Mutating a minibinder against a MobA-like NTP transferase domain

The target is a MobA-like NTP transferase domain-containing protein from Gammaproteobacteria. Its binding site is a mostly helical surface near the C-terminus, where exposed hydrophobic side chains lie among basic ones. All structures and binding changes described here were computed, and none was checked by experiment.

Target sequence: MTAVVLAGDRSKSDALVERSGAGAKALLDLGGEPMVLRVLRALGEARGVRRVVLAGPEREAVDRAPALVEYLEGAAVEWQPPQLSPSTSAFEVMQQLPAEEPVLLTTADHPLLTAEIVDAFARQSLAADVDVTVGLAPHALVLEAYPGIRKTVLRFSDGEFCGCNLFAFLTPEGRSVANFWRRIEQQRKKPLRVISMLGWWAVIRYRLGLLPLEEALAKLGKRLGLRIRAVVLPYANAAIDVDSIADLDLVKTTIDDPR

Starting binder: DLEEIKELVDEAYEIVSIMTNTDPDSEIYKILKETLEMMADFLLEIYKKSGDSSKKAIVAILYILVKSIVSAGSSGRKKVLKIFKLFYERYRR

Computed backbone of the complex, before any changes:
């Protein structure tokens, strides 16, 4: 698979970036190196990933990160400039790839990603015989490993899950979701549009705890003309991203004490 | 388009029918009411963006019916539901 890492910042006035002194969120220091390098290494060590495209940060910020520059020179990683939005970056990169090339999409704020997680996701995604997959981790596992974590929980009738920022686009048809994502991302009330697509009755069932995960994905897939499946990943660390100072502190503590 | 509006009419009528027969103090009623409030916001967005006068009229009527249900007391909701049923039956034809 070709992996795409989204590393563009929407705003340079992000409080986390400003406090850190880093040129971009992807370049936040973790254990003496830029956060994005942990993601790139996990992808480079994964047997299911043959090349990596890094979409961002801006070239000026990259050039001020010597460890990243050195890694890009020595690895099968292509840097590309970020677009105005994550969805546009994903669309532009996938447009450049052969139509049949399976794509793994992730973000640069995922510093606990491992080659084992990437390979488990890639293998199950390729075996699923669908257009799109999304990586999820069991909430109970995440909470046990990281007590006190503040994480969005997806509560379905058949389980509770956390997002892993792992997506696979396995067919040319599956890549069309990037066009949909781009159009939705530009709208002021995009949550209402997504609700209307999934169905207002399905949202009621979800809120009542009466909607199974696979049925939710089947309904979304039907509206998009796509086969969509979840890959449930038994790795608590797959669900950890850095969006706040508290997340950064958690990750720093985890890296300093890898036990 | 007209198929999306048809689906909204179907879903709105079903939700309103269930809500009208649900205990107002229940968690189910609260969720149904909150969902209808969000749907009303979405209908207003469609109304403002539509250039088609026929679509605007259907959306406006649906918006008024949904807002009336959300705002009404128990007896008022039953009256509005009867009007909603007439609208639903005519629109579905």
């Amino acid at each position: 698979m070709t992996a795409v890492v989204l590393a563009g910042d929407r705003s340079k006035s992000d409080a986390l970036v400003e406090r850190s002194g880093a040129g971009a969120k992807a370049l936040l220091d973790l254990g003496g190196e830029p956060m994005v390098l942990r993601v790139l290494r996990a992808l480079g060590e994964a047997r299911g990933v043959r090349r990596v495209v890094l979409a961002g940060p801006e070239r000026e910020a990259v050039d001020r990160a010597p460890a990243l520059v050195e890694y890009l020179e020595g690895a099968a990683v292509e840097w590309q400039p970020p677009q105005l939005s994550p969805s546009t970056s994903a669309f532009e990169v996938m447009q450049q790839l052969p139509a049949e090339e399976p794509v793994l999409l992730t973000t640069a704020d995922h510093p606990l990603l491992t080659a084992e997680i990437v390979d488990a996701f890639a293998r199950q995604s390729l075996a699923a015989d669908v257009d799109v997959t999304v990586g999820l981790a069991p909430h109970a596992l995440v909470l046990e490993a990281y007590p006190g974590i503040r994480k969005t929980v997806l509560r379905f009738s058949d389980g509770e899950f956390c997002g892993c920022n792992l997506f696979a686009f396995l067919t040319p048809e599956g890549r069309s979701v990037a066009n949909f994502w781009r159009r939705i991302e530009q709208q002021r009330k995009k949550p209402l549009r997504v609700i209307s697509m999934l169905g207002w009755w399905a949202v009621i069932r979800y809120r009542l705890g009466l909607l199974p995960l696979e049925e939710a994905l089947a309904k979304l897939g039907k509206r998009l003309g796509l086969r969509i499946r979840a890959v449930v990943l038994p790795y608590a660390n797959a669900a950890i991203d850095v969006d706040s100072i508290a997340d950064l502190d958690l990750v720093k503590t985890t890296i300093d004490d890898p036990r | 388009d007209l198929e999306e509006i048809k689906e909204l009419v179907d879903e709105a009528y079903e939700i309103v029918s269930i809500m009208t027969n649900t205990d107002p103090d229940s968690e189910i009623y609260k969720i149904l009411k909150e969902t209808l409030e969000m749907m009303a916001d979405f209908l207003l967005e469609i109304y403002k963006k539509s250039g088609d006068s026929s679509k605007k009229a259907i959306v406006a009527i649906l918006y008024i019916l949904v807002k009336s249900i959300v705002s009404a007391g128990s007896s008022g909701r039953k009256k509005v539901l009867k009007i909603f049923k007439l609208f639903y039956e005519r629109y579905r034809r």

The 93-residue binder met the site with its first two helices. Below, residues numbered up to 93 belong to the binder and all higher numbers to the target. Each round was compared with the baseline, the best design up to that point.

Round 1. With p.Glu4Asp + p.Glu11Tyr, predicted affinity fell sharply. In helix 1, Glu4 had formed a salt bridge with Arg193, while Glu11 had lain against Trp200 and hydrogen-bonded to the backbone of Trp200 and Trp201. The variant could not be placed reliably on the target. Either shortening the first acid or replacing the second may have been responsible.

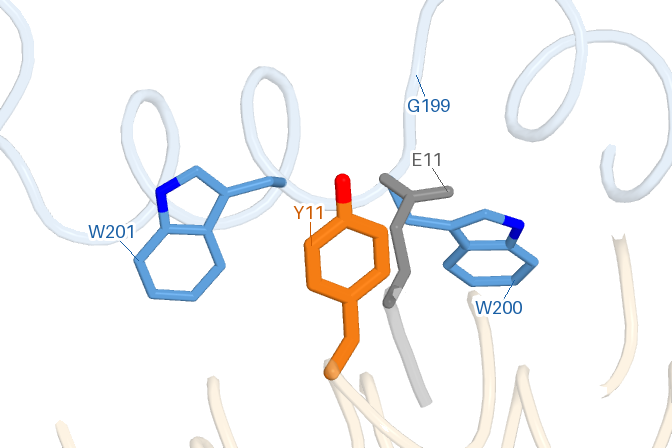
Binder mutation p.Glu11Tyr beside Gly199, Trp200 and Trp201, with the old side chain gray, the new one orange and target residues blue. Throughout, dashed lines are the polar contacts of just the one model drawn; a bond that most other predictions lack is treated as absent in the text.

Round 2. The helix 2 mutation p.Thr35Phe was computed to be favorable. Threonine had touched only Ile204, whereas phenylalanine reached Trp200, Val203, Ile204 and Arg207, probably filling a hydrophobic space. Glu11 gained a salt bridge with Arg223, although Glu34 lost its bridge with Arg207 and Lys49 came near the like-charged Lys190. This became the baseline.

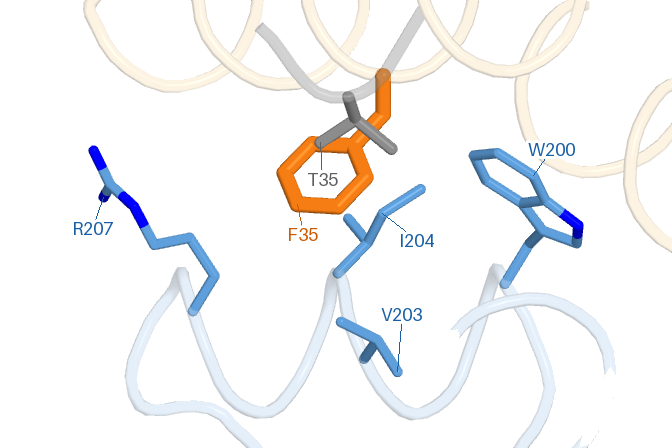
The p.Thr35Phe mutation with Trp200, Val203, Ile204 and Arg207.

Round 3. The combination p.Glu7Tyr + p.Phe35Met + p.Phe42Gln ranked far lower and gave no dependable complex. It removed the Glu7 salt bridge to Arg223 and two aromatic rings, including that of Phe42, which had covered Leu192, Arg193, Ser196 and Trp200. Lost packing was a plausible cause, but no single mutation could be blamed.

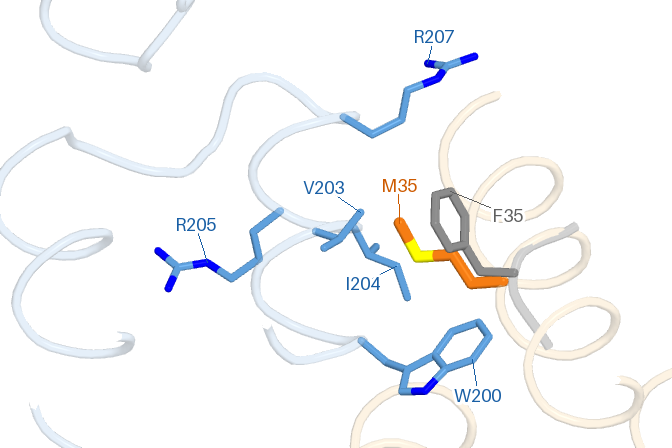
The p.Phe35Met mutation, overlaid on the earlier pose, near Trp200, Val203, Ile204 and Arg207.

Round 4. On its own, p.Phe35Tyr was predicted to be harmless. Tyrosine kept all of phenylalanine's partners, though Leu32 lost touch with Trp201. The ring seemed to be what mattered, with the hydroxyl adding no advantage, and Phe35 stayed.

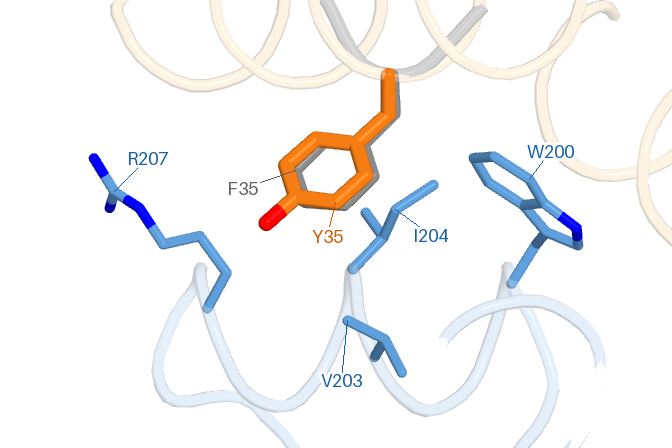
The p.Phe35Tyr mutation among Trp200, Val203, Ile204 and Arg207.

Round 5. Computed binding went down steeply with p.Glu4Arg + p.Phe35Val, and no credible binding position emerged. Arginine put a positive charge where an acid had paired with Arg193, and valine was probably too short to span from Trp200 to Arg207. Their effects could not be separated.

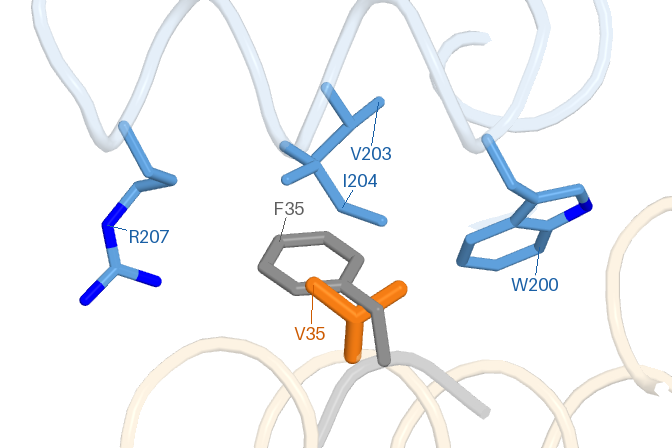
The p.Phe35Val mutation with Trp200, Val203, Ile204 and Arg207.

Round 6. The single mutation p.Glu4Leu was predicted to be very harmful, leaving the binder's placement uncertain. Leucine cannot form the salt bridge to Arg193. Together with the aspartate and arginine variants, this suggested that the baseline relied on both the charge and perhaps the reach of Glu4.

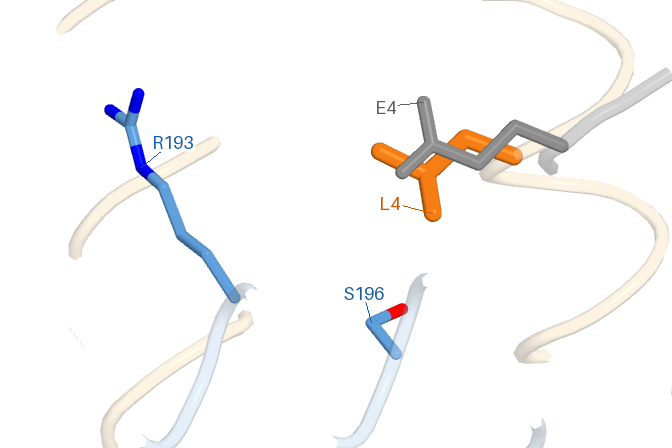
The p.Glu4Leu mutation near Arg193 and Ser196.

Round 7. For p.Glu4Leu + p.Phe35Leu + p.Phe42Arg, predicted affinity dropped a long way, again without a reliable complex. Both rings were gone, and the new arginine risked repelling Arg193. Since p.Glu4Leu had already done as much alone, the round revealed little about the other two mutations.

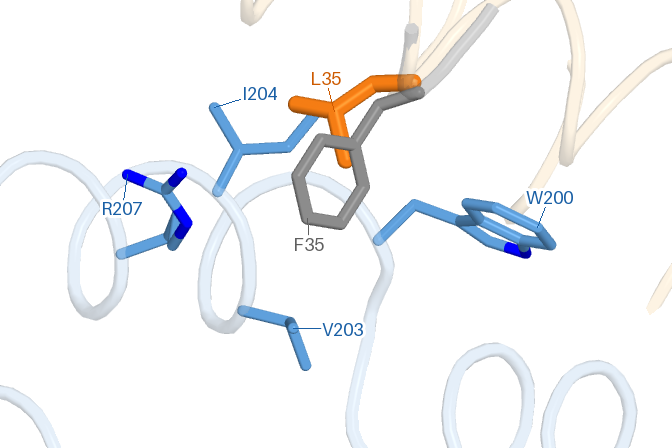
The p.Phe35Leu mutation, laid onto the earlier pose, with Trp200, Val203, Ile204 and Arg207.

Round 8. The p.Phe35Pro variant ranked far lower and found no convincing fit. Proline gave up the broad contact with Trp200, Val203, Ile204 and Arg207. Lacking a backbone amide hydrogen, it may also have distorted the middle of helix 2.

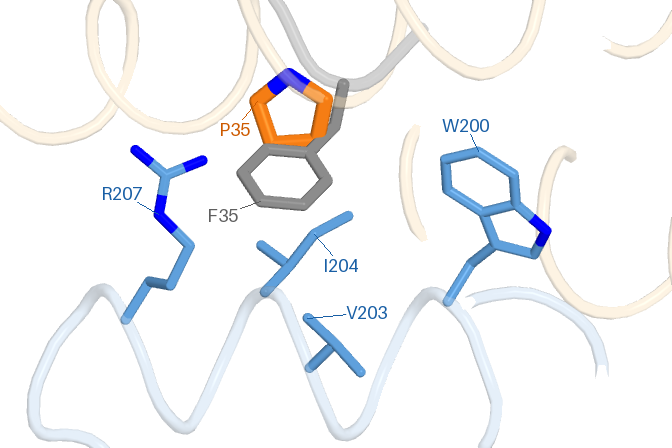
The p.Phe35Pro mutation beside Trp200, Val203, Ile204 and Arg207.

Round 9. With p.Glu27Tyr + p.Lys49Glu, computed binding went up. Glu27 had made no consistent contact, but tyrosine rested on Leu208. Farther along helix 2, a lysine close to Lys190 gave way to a glutamate paired with Arg193. Added packing and better charge matching could each have helped, and both mutations entered the baseline.

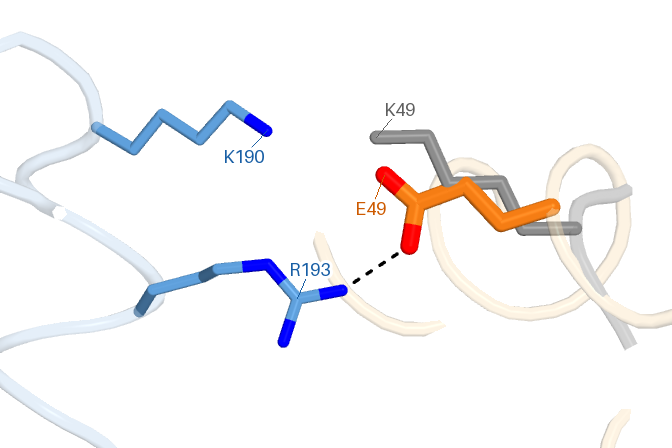
The p.Lys49Glu mutation with Lys190 and Arg193.

Round 10. The set p.Glu11Arg + p.Met38Arg + p.Met39Leu was computed to be strongly unfavorable, with no trustworthy pose. Glu11 had engaged Arg223 and the tryptophans' backbone amides, partners that suit an acid. Both methionines had lain on Trp200, and Met38 also on Leu192. Two new positive charges probably fitted poorly there, though neither was tested alone.

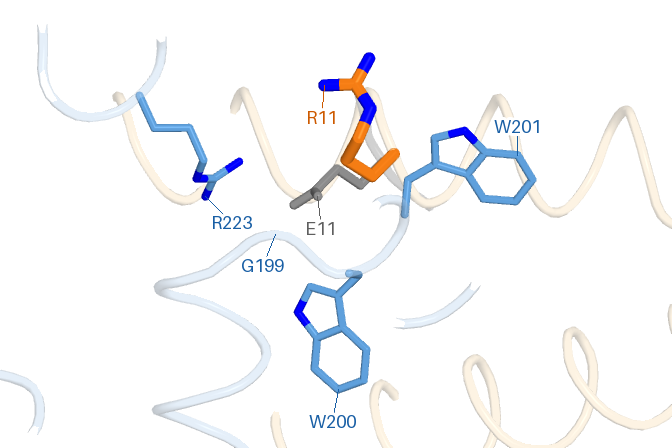
The p.Glu11Arg mutation, superimposed on the earlier pose, near Gly199, Trp200, Trp201 and Arg223.

Round 11. Predicted affinity rose with p.Glu7Tyr + p.Glu11Asp + p.Ile18Val, all in helix 1. Tyr7 lay against Arg223 in place of a salt bridge. The shorter Asp11 kept its own bridge to Arg223 and the hydrogen bond to the Trp200 backbone, but lost the one to Trp201. Val18 still touched Trp201. Elsewhere, Glu4 gained a bridge to Arg183 and Glu14 lost a hydrogen bond to Trp201. These exchanges did not clearly explain the gain, and all three mutations were carried forward.

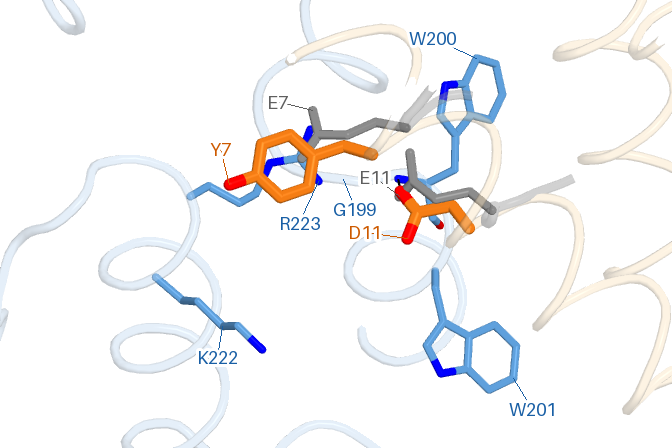
The p.Glu11Asp and p.Glu7Tyr mutations with Gly199, Trp200, Trp201, Lys222 and Arg223.

Round 12. The helix 2 pair p.Leu32Ser + p.Met39Glu ranked much lower. Serine only grazed Ile204, which leucine had covered, and Glu39 set a charge against Trp200. Contacts from Leu8 to Trp200, Phe35 to Arg207 and Glu4 to Arg183 also disappeared. Polar side chains apparently suited this hydrophobic center poorly.

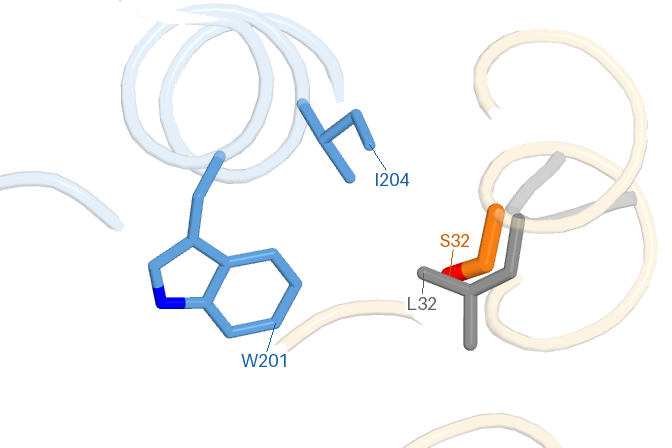
The p.Leu32Ser mutation near Trp201 and Ile204.

Round 13. Computed binding held about level with p.Phe35Tyr + p.Met38Leu + p.Phe42Tyr. Leu38 and Tyr42 kept their predecessors' partners, while Tyr35 no longer reached Arg207 and Glu4 lost Arg183. Retaining the rings and a nonpolar residue at 38 seemed sufficient. The baseline was unchanged.

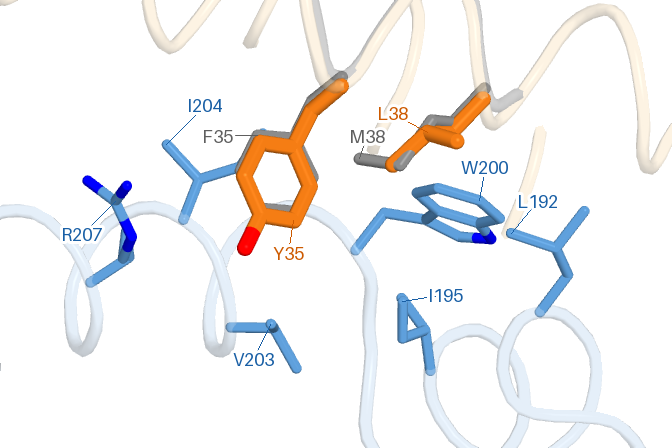
The p.Phe35Tyr and p.Met38Leu mutations with Leu192, Ile195, Trp200, Val203, Ile204 and Arg207.

Round 14. The pair p.Phe42Tyr + p.Glu89Asn was predicted to be neutral. Tyrosine again covered Leu192, Arg193, Ser196 and Trp200, suggesting room for a hydroxyl. Position 89, in helix 4, had no lasting target contact before or after. Neither mutation was kept.

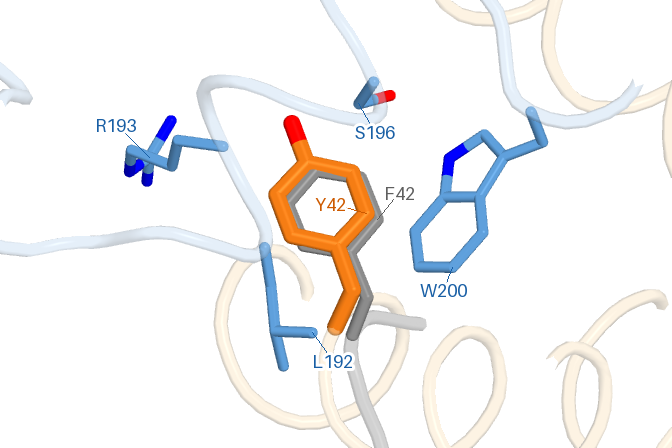
The p.Phe42Tyr mutation against Leu192, Arg193, Ser196 and Trp200.

Round 15. After p.Ile31Val, predicted affinity stayed about the same. The smaller side chain held Leu208 but released Arg207, which regained its salt bridge with Glu34. One interaction may have offset the other, and the baseline remained.

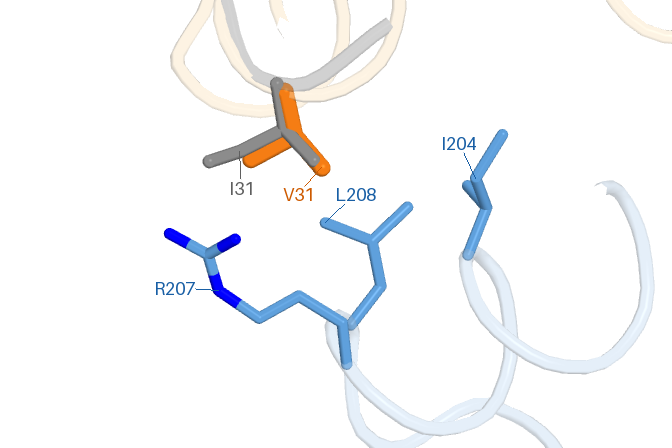
The p.Ile31Val mutation with Ile204, Arg207 and Leu208.

Round 16. Together, p.Leu8Tyr + p.Ile15Asn + p.Glu49Tyr were predicted to be severely harmful, and the complex could not be modelled with confidence. Leu8 had touched Trp200, Ile15 had sat on Trp201 and Ile204, and Glu49 had paired with Arg193. Extra bulk, misplaced polarity or the missing charge could each have contributed.

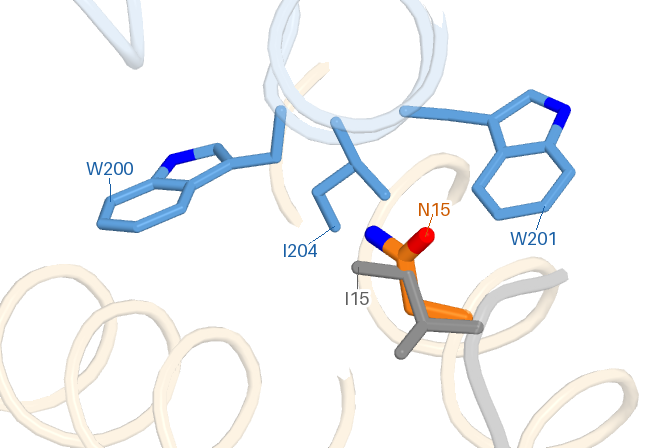
The p.Ile15Asn mutation, placed on the earlier pose, near Trp200, Trp201 and Ile204.

Round 17. The variant p.Tyr7Met + p.Glu14Pro + p.Ile31Gln ranked higher. Met7 stayed against Arg223, Pro14 against Trp201 and Gln31 against Leu208. Nearby, Asp11 gained Gly199, Ile15 gained Trp200 and Phe35 gained Ile195, while positions 31 and 35 lost Arg207 and Glu4 lost Arg183. The binder may have settled more snugly around Trp200, though no one mutation could be credited. All three were kept.

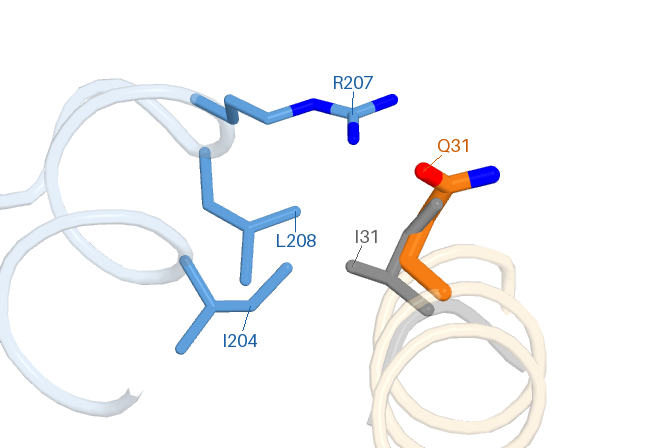
The p.Ile31Gln mutation with Ile204, Arg207 and Leu208.

That design was the best overall, ranking far above the start with a confidently predicted interface. Relative to the start, it carried p.Glu7Met + p.Glu11Asp + p.Glu14Pro + p.Ile18Val + p.Glu27Tyr + p.Ile31Gln + p.Thr35Phe + p.Lys49Glu.

Final binder: DLEEIKMLVDDAYPIVSVMTNTDPDSYIYKQLKEFLEMMADFLLEIYKESGDSSKKAIVAILYILVKSIVSAGSSGRKKVLKIFKLFYERYRR

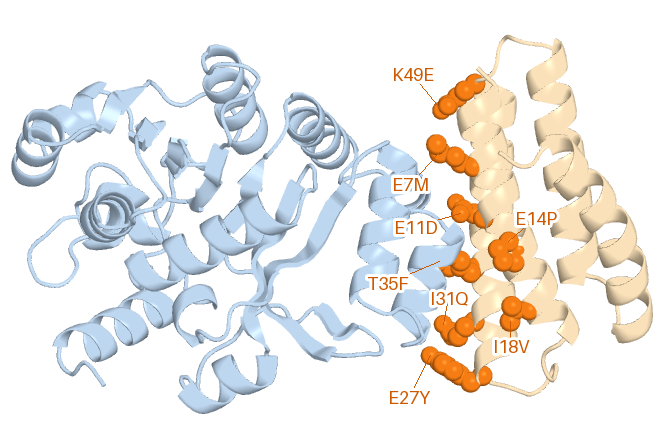
The whole final complex, with the target pale blue, the binder pale orange and side chains that differ from the start as orange spheres.

Overall, the predictions favored hydrophobic cover for the target's Trp200, Trp201 and Ile204. That meant phenylalanine or tyrosine at binder positions 35 and 42, supported by nonpolar side chains at 15, 32, 38 and 39. Around this center they favored acids, with aspartate or glutamate at 11 for Arg223 and the Trp200 backbone, and glutamate at 49 for Arg193. Glu4 was sensitive in the early designs, although it made no steady contact in the final one. Positions 7 and 31 accepted varied side chains. The changes to avoid were proline at 35 and, judging from combined mutations, losing the aromatic rings, making the center polar, or placing positive charges opposite the target's arginines.